A nanobody against a Flavobacteriia lipocalin-like protein

The target is a lipocalin-like domain-containing protein from Flavobacteriia. The site spans several strands and their neighbouring loops, where aromatic side chains lie among polar and charged ones. The binder is a 119-residue nanobody. All structures and binding outcomes here are computed predictions, not measurements.

Target sequence: MRNLILLLILISVTACSNNSKEMVNAMEGYWNIETVTLPDGSEREFPFSNHMDHFEIEGYNGVKNRVSPTYDGGFINYGSPVSFTWEVVDQDVVLTFKDGDSRYQQTLKKCNGSTLILLHDNGTEYIYKAHENAQE

Starting binder: ELQLVESGGGLVQAGGSLTVSCAASGDISNIVDMGWSRQAPGKERELVAEISFLDITNYADTVKGRFTISRDNAKNTLYLQMNSLKPEDTAMYYCAAVRDRGLFLEPHWGQGTQVTVSG

Backbone model:
């Protein structure tokens, strides 16, 4: 029985386990804001489901849109789109948003198929849940 | 700063009707969602009804067909018409709103108005 085979399997598994690009690509889609954690650790619930963020990802670029569902099952943008870029800084995925001449950063703390967590550079943390399409 | 003040709560008999109101004042710019949540003693707060800036409504299943949310934009006032009231509707009713601050969405809560439905 071969230690080399076990080592190659282990190297293969660890090489696939931590992909920042895969995590950012998982941001693609529609997300409801569930809670906000303030810098002092206090939480505030969002009371409603009619406001969402829509993220579009293309390589190292993205666009954030503020959207609301419509009665026909679609979405309408109601805020100005905000462009961003992303990069890895000290093992953190950092998004840099540009709104005119203003810039701000958020750290992507978590993104899987159901949960998205963004930490704003002012210390506020936004917790999102993936929006599921309803059957007509 | 946005202020939300509820009114119209009170005691009503089962089967009766009541309207609660929520006056929004102060910085009312960019409100994108408004609605009502309720909390009975010993229970979690639950969404009752919401209305977006596009007039898209959503209701809890427990109140569909009995409650109607509406908004008077000229008065910056949100209403909840509650019909066919049941003892189970007894709760503190909270007005809430979400403002779009550009970089983030900001939730606001009122102090609540008590609705008590007696048999």
């Amino acid at each position: 029985m071969r230690n080399l085979i076990l080592l190659l399997i282990l190297i293969s598994v660890t090489a696939c386990s931590n992909n920042s690009k895969e995590m950012v690509n998982a941001m693609e889609g529609y997300w409801n804001i569930e809670t906000v954690t303030l810098p002092d650790g206090s939480e505030r619930e969002f009371p409603f489901s009619n406001h969402m963020d829509h993220f579009e990802i293309e390589g190292y670029n993205g666009v954030k849109n503020r959207v609301s569902p419509t009665y026909d099952g679609g979405f309408i943008n109601y805020g100005s789109p905000v462009s961003f870029t992303w990069e890895v800084v000290d093992q953190d995925v950092v998004l840099t948003f540009k709104d005119g001449d203003s810039r701000y950063q958020q750290t992507l703390k978590k993104c899987n198929g159901s949960t998205l967590i963004l930490l704003h550079d002012n210390g506020t943390e936004y917790i999102y849940k993936a929006h599921e399409n309803a059957q007509e | 700063e946005l202020q939300l003040v509820e009114s119209g709560g009170g005691l009503v008999q089962a089967g009766g009707s009541l309207t609660v109101s929520c006056a929004a004042s102060g910085d009312i710019s960019n409100i994108v969602d408004m609605g009502w949540s309720r909390q009975a003693p010993g229970k979690e707060r639950e969404l009752v009804a919401e209305i977006s800036f596009l007039d898209i409504t959503n209701y809890a299943d427990t109140v569909k067909g009995r409650f109607t949310i509406s908004r008077d934009n000229a008065k910056n006032t949100l209403y909840l018409q509650m019909n066919s009231l049941k003892p189970e509707d007894t709760a503190m009713y909270y007005c809430a709103a979400v403002r779009d601050r550009g970089l983030f969405l900001e939730p606001h809560w009122g102090q609540g108005t008590q609705v008590t439905v007696s048999g």

Numbering runs sequentially along each chain, not by an antibody scheme. At the start, CDR1 meets target F48, H51 and Y78, CDR2 reaches from target F48 and N50 to Y71 and Y78, and CDR3 covers the area around target F46, P47 and R66. Each trial edits the running best, initially the starting binder.

Trial 1 is D33→T in CDR1, where the aspartate rests against target F48 and H51. Bearing this substitution, the binder is predicted to bind less strongly. No reliable pose emerges, so I can only infer that the aspartate's charge or unbranched shape suits this spot.

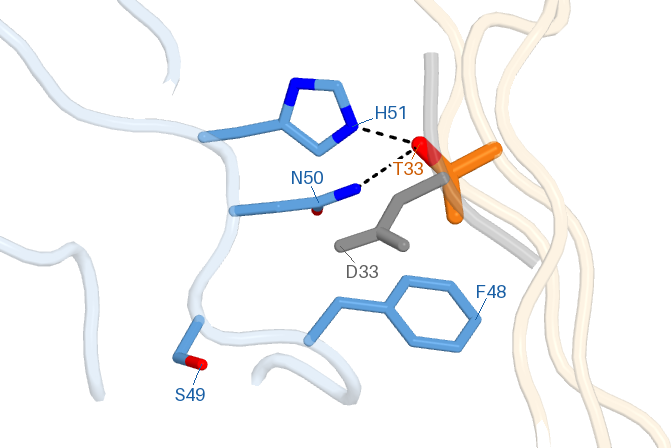
D33→T beside target F48, N50 and H51, with the old side chain gray, the new one orange and target residues blue. In every panel, a dashed line is a polar contact in that particular model; only those that persist from model to model count as bonds in the text.

Trial 2 is D33→F + A96→I. D33 touches target F48 and H51, and A96 in CDR3 touches target P47 and F48. Here the call is that predicted binding is sharply down. The variant cannot be placed with confidence. Two larger side chains may crowd target F48, though their effects can't be separated.

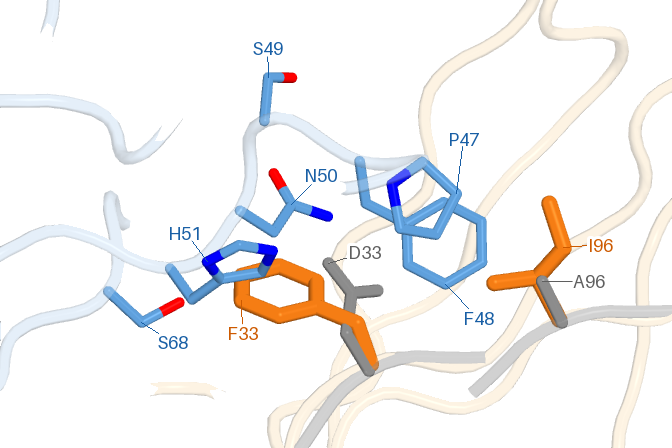
D33→F + A96→I overlaid on the earlier pose, near target P47, F48 and H51.

Trial 3 is A97→R, at a CDR3 alanine that only grazes target F48. The edit appears highly detrimental to modelled binding. There is no dependable pose to inspect, but a long, charged side chain may not fit at the base of the loop.

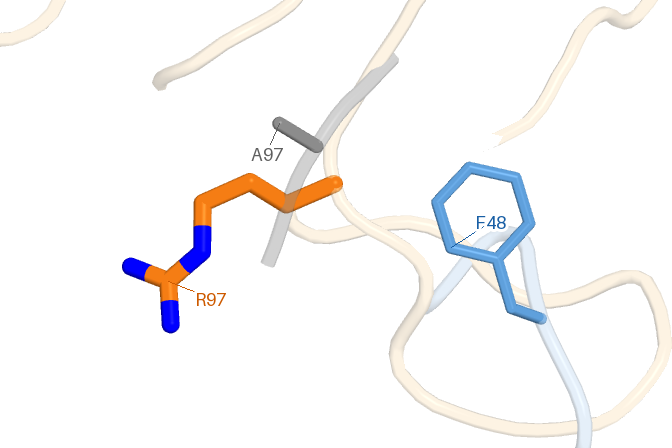
A97→R overlaid on the earlier pose, beside target F48.

Trial 4 is D33→S + L105→H. D33 lies against target F48 and H51, and L105 in CDR3 sits among target I33, F46, H51 and R66. Given these edits, the binder is predicted to bind worse. Its placement is uncertain. Losing the aspartate could suffice, as in trial 1, so this says little about histidine.

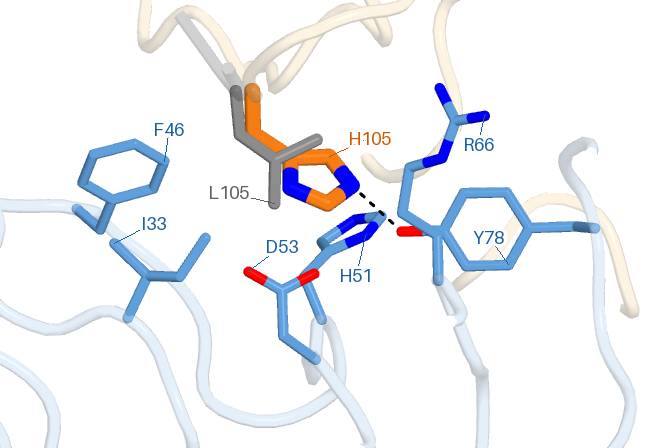
L105→H among target I33, F46, H51 and R66.

Trial 5 is G35→E + V98→I. G35 in CDR1 brushes target F48, while V98 in CDR3 contacts target F46, P47 and F48. We'd expect this variant to bind more weakly than the running best. No convincing pose results. Charge beside a phenyl ring or extra bulk could be responsible.

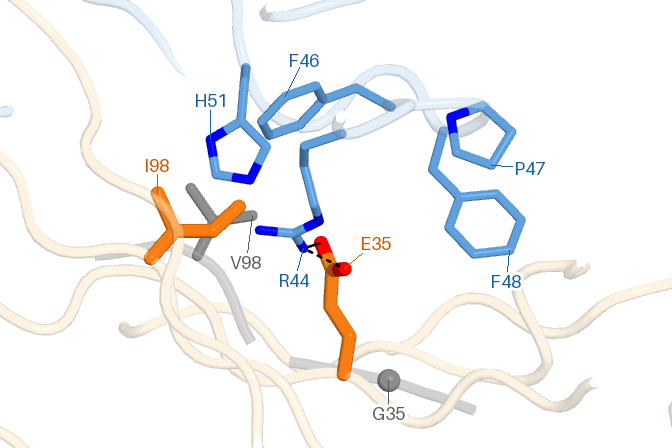
G35→E + V98→I near target F46, P47 and F48.

Trial 6 is I56→V in CDR2, where the isoleucine leans on target Y71. The predicted outcome is a gain in binding, and this becomes the running best. Valine keeps that contact, adds target T70 and makes a backbone hydrogen bond to target N50. Binder D100 also picks up target Y78. Removing one carbon probably lets CDR2 settle more snugly.

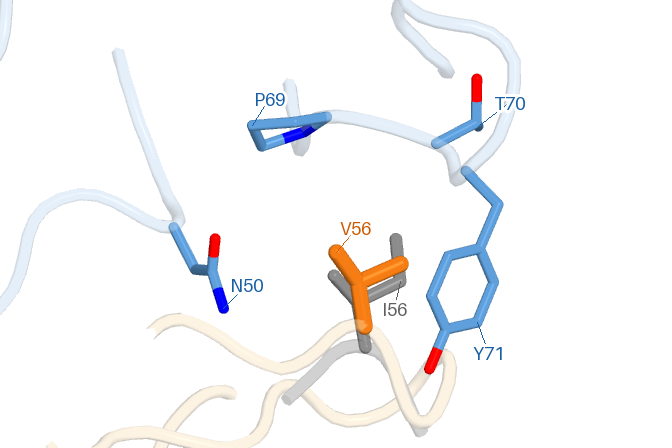
I56→V with target N50, T70 and Y71.

Trial 7 is F53→D + P107→Q. F53 in CDR2 meets target Y78, and P107 in CDR3 lies along target R44, E45 and F46. With these substitutions, the binder is predicted to bind far less strongly. The pose is unresolved. Trading an aromatic contact for a carboxylate is a plausible cost, but the glutamine may contribute.

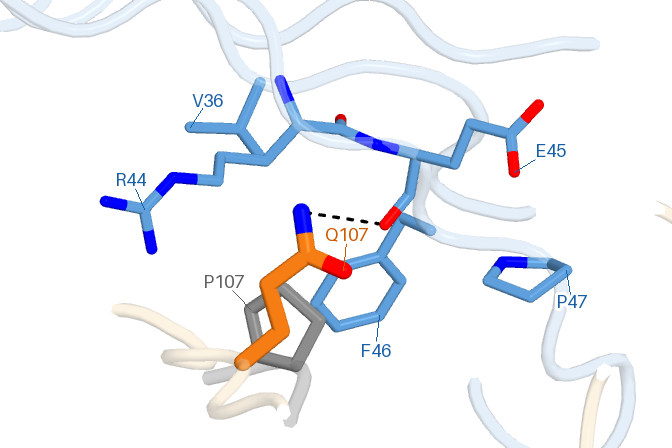
P107→Q beside target R44, E45 and F46.

Trial 8 is G35→W + P107→V, changing the glycine at the edge of target F48 and the proline along target R44 to F46. The computed call is that binding is steeply down. Without a trustworthy pose, I suspect there is no room for tryptophan, although neither edit is tested alone.

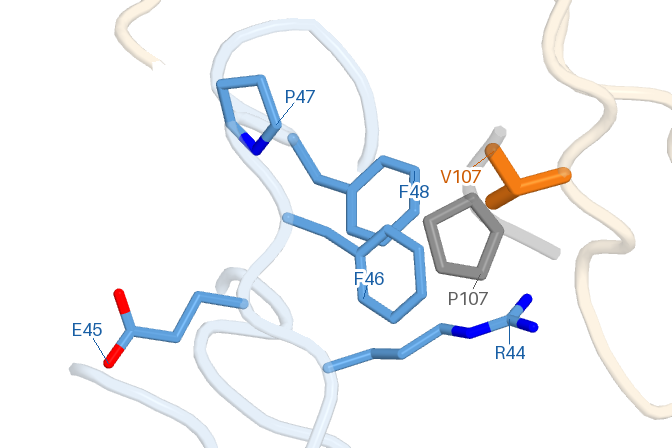
P107→V alongside target R44 through F48.

Trial 9 is A97→K, again at the alanine that scarcely reaches target F48. This appears very damaging to predicted binding. As with arginine, no reliable pose is found. The two single edits suggest that this position tolerates length or positive charge poorly.

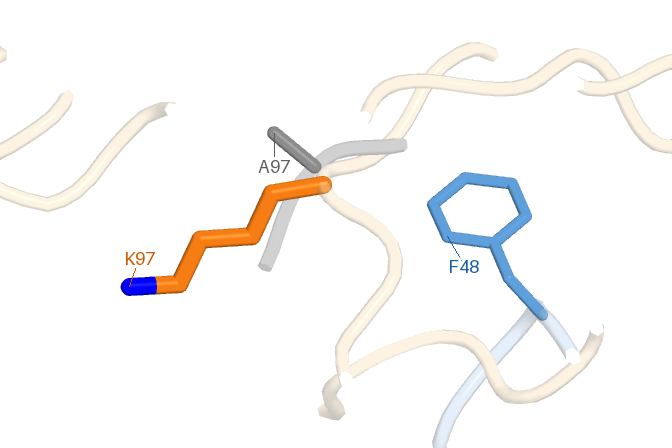
A97→K overlaid on the earlier pose, beside target F48.

Trial 10 is V32→L + P107→A. V32 in CDR1 touches target Y78, and P107 touches target R44, E45 and F46. With this pair, the binder is expected to bind worse. Leucine adds target H51, but alanine keeps only target F46, and binder D100 loses target Y78. Either the trimmed CDR3 contact or a disturbance around that tyrosine could explain it.

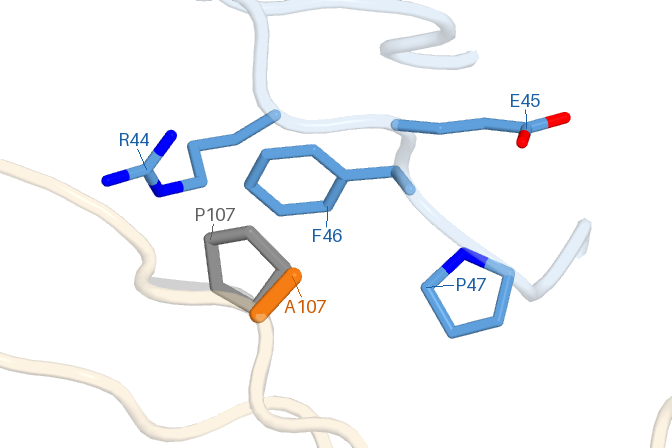
P107→A next to target R44, E45 and F46.

Trial 11 is S52→N + L54→I, both in CDR2. S52 rests on target N50, while L54 only skims target S68, P69, T70 and I76. We'd expect stronger binding than the running best's, and both edits are carried forward with V56. N52 hydrogen-bonds to target S68 and the backbone of P69, and I54 settles on target T70. Binder D33 gains target N50 and binder V56 gains target P69, though binder V98 loses target F48. The amide probably reaches polar partners that serine cannot, but the credit belongs to the pair.

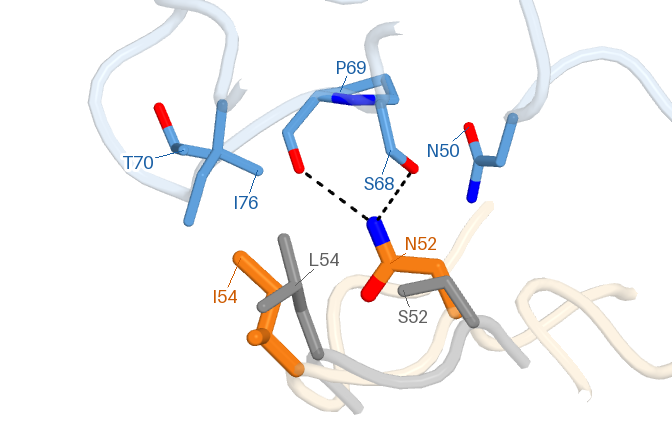
S52→N + L54→I with target N50, S68, P69 and T70.

Trial 12 is V56→M, where the valine now contacts target P69, T70 and Y71. The modelled outcome is a large loss of binding. Methionine touches the same residues, but the interface shifts elsewhere. Binder D33 and E50 lose hydrogen bonds to the target backbone at N50 and S49, respectively. New contacts, including a hydrogen bond from binder D33 to target H51, apparently don't compensate. The longer side chain may nudge the binder out of register.

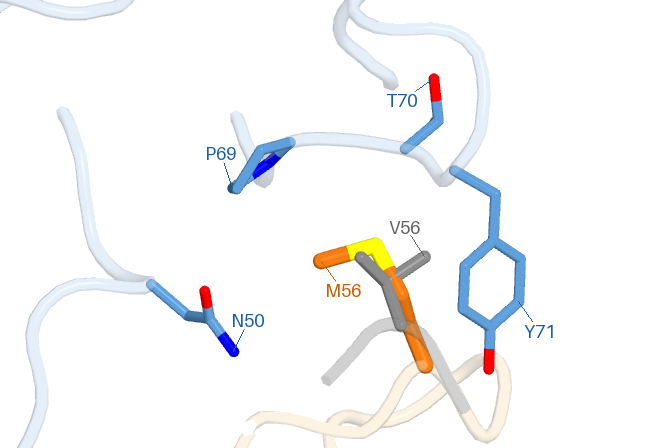
V56→M against target P69, T70 and Y71.

Trial 13 is N52→D + I54→L. N52 bonds to target S68 and P69, and I54 touches target T70. Bearing these edits, the binder is predicted to bind much less strongly. D52 holds no stable contact, L54 just brushes target I76, and the same bonds to the target backbone disappear as in trial 12. Aspartate lacks the amide's hydrogen-bond donor, which probably matters opposite a backbone carbonyl, though the leucine may share the blame.

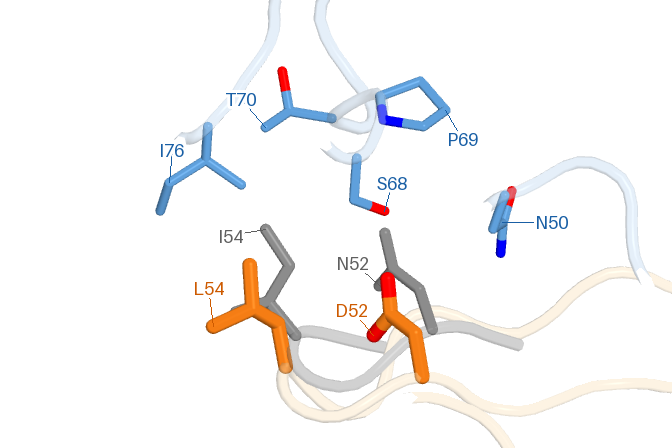
N52→D + I54→L near target S68, P69, T70 and I76.

Trial 14 is L105→Q + P107→A. L105 now sits among target F46, H51, R66 and Y78, and P107 meets target E45 and F46. Here predicted binding is up, and both edits join the running best. Glutamine gives up target H51, keeps the other contacts and hydrogen-bonds to target Y78, while alanine retains target F46. Since P107→A also appeared in a losing pair, the new hydrogen bond is an attractive explanation, but no variant isolates it.

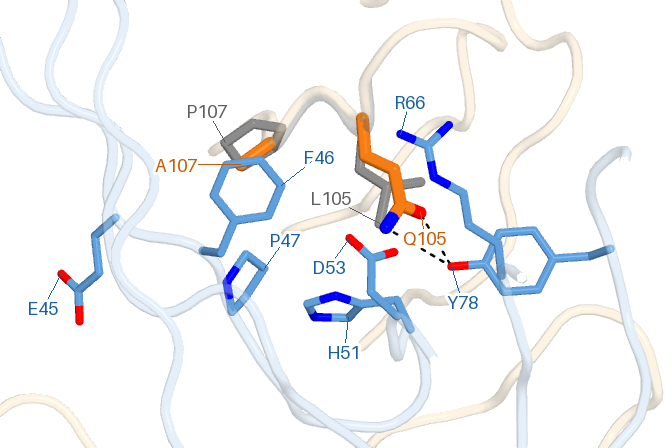
L105→Q + P107→A with target F46, H51, R66 and Y78.

Trial 15 is E50→N + N52→H in CDR2. Binder E50 lies against target F48 and hydrogen-bonds to target S49 and N50, while binder N52 bonds to target S68 and P69. The pair appears severely detrimental to computed binding. No credible pose remains. Shortening the glutamate and replacing the amide with a ring probably disrupts this polar network.

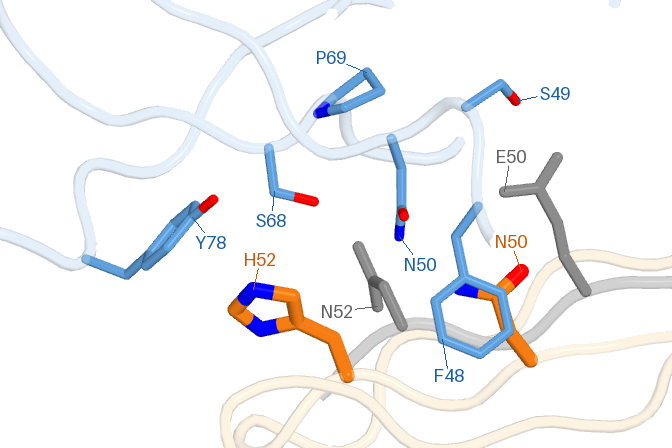
Binder E50→N + N52→H near target S49, N50, S68 and P69.

Trial 16 is L103→F in CDR3. The leucine touches target Y104 and makes a backbone hydrogen bond to target R66. Given this edit, the binder is expected to bind worse. Phenylalanine keeps target Y104 and adds H120, but the backbone bond goes, and binder Q105 trades target R66 for I33. The ring may draw the loop away from the arginine.

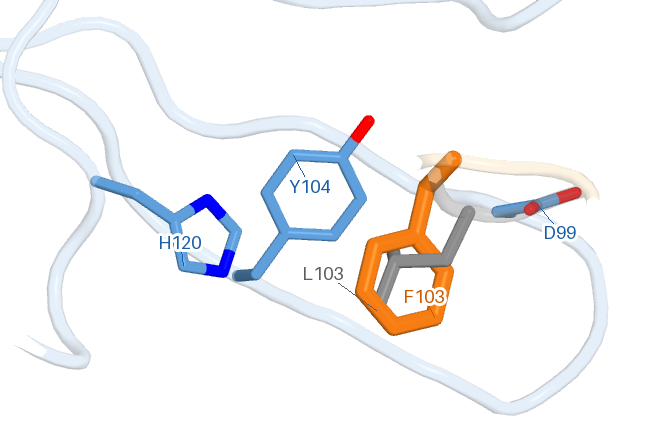
L103→F beside target Y104 and H120.

The overall best is the design from trial 14, carrying S52→N + L54→I + I56→V + L105→Q + P107→A. It is predicted to bind far better than the start, with a confidently modelled interface.

Final binder: ELQLVESGGGLVQAGGSLTVSCAASGDISNIVDMGWSRQAPGKERELVAEINFIDVTNYADTVKGRFTISRDNAKNTLYLQMNSLKPEDTAMYYCAAVRDRGLFQEAHWGQGTQVTVSG

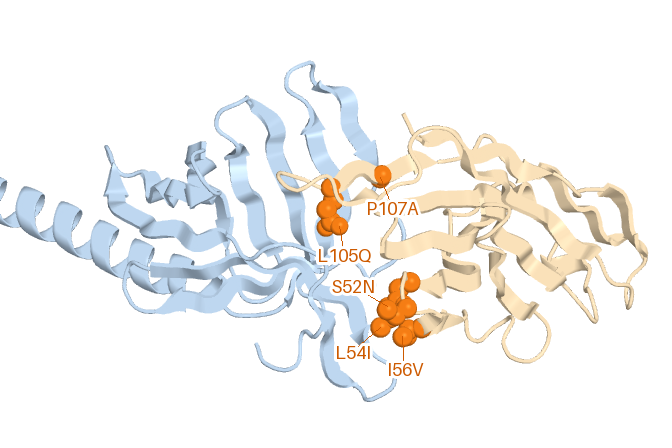
The final complex, with the target pale blue, the binder pale orange and side chains that differ from the start as orange spheres.

Against this target, the predictions favor compact nonpolar side chains around target F46, P47 and F48, supplied by binder A96, V98 and A107 and flanked by framework L47 and W109. They favor acidic binder D33 and E50 for hydrogen bonds to the loop at target S49 and N50, and an amide at binder 52 facing target S68 and P69. Branched binder I54 and V56 cover target T70 and Y71. Target Y78 takes hydrophobic contacts from binder V32 and F53 and a hydrogen bond from binder Q105, while target R66 takes a salt bridge from binder D100 and backbone bonds from binder G102 and L103.

The predictions argue against long basic residues at binder 97, methionine at 56, phenylalanine at 103 and replacing D33. With less certainty, because the edits came in pairs, they also discourage enlarging binder G35 or giving up binder E50, N52 or F53.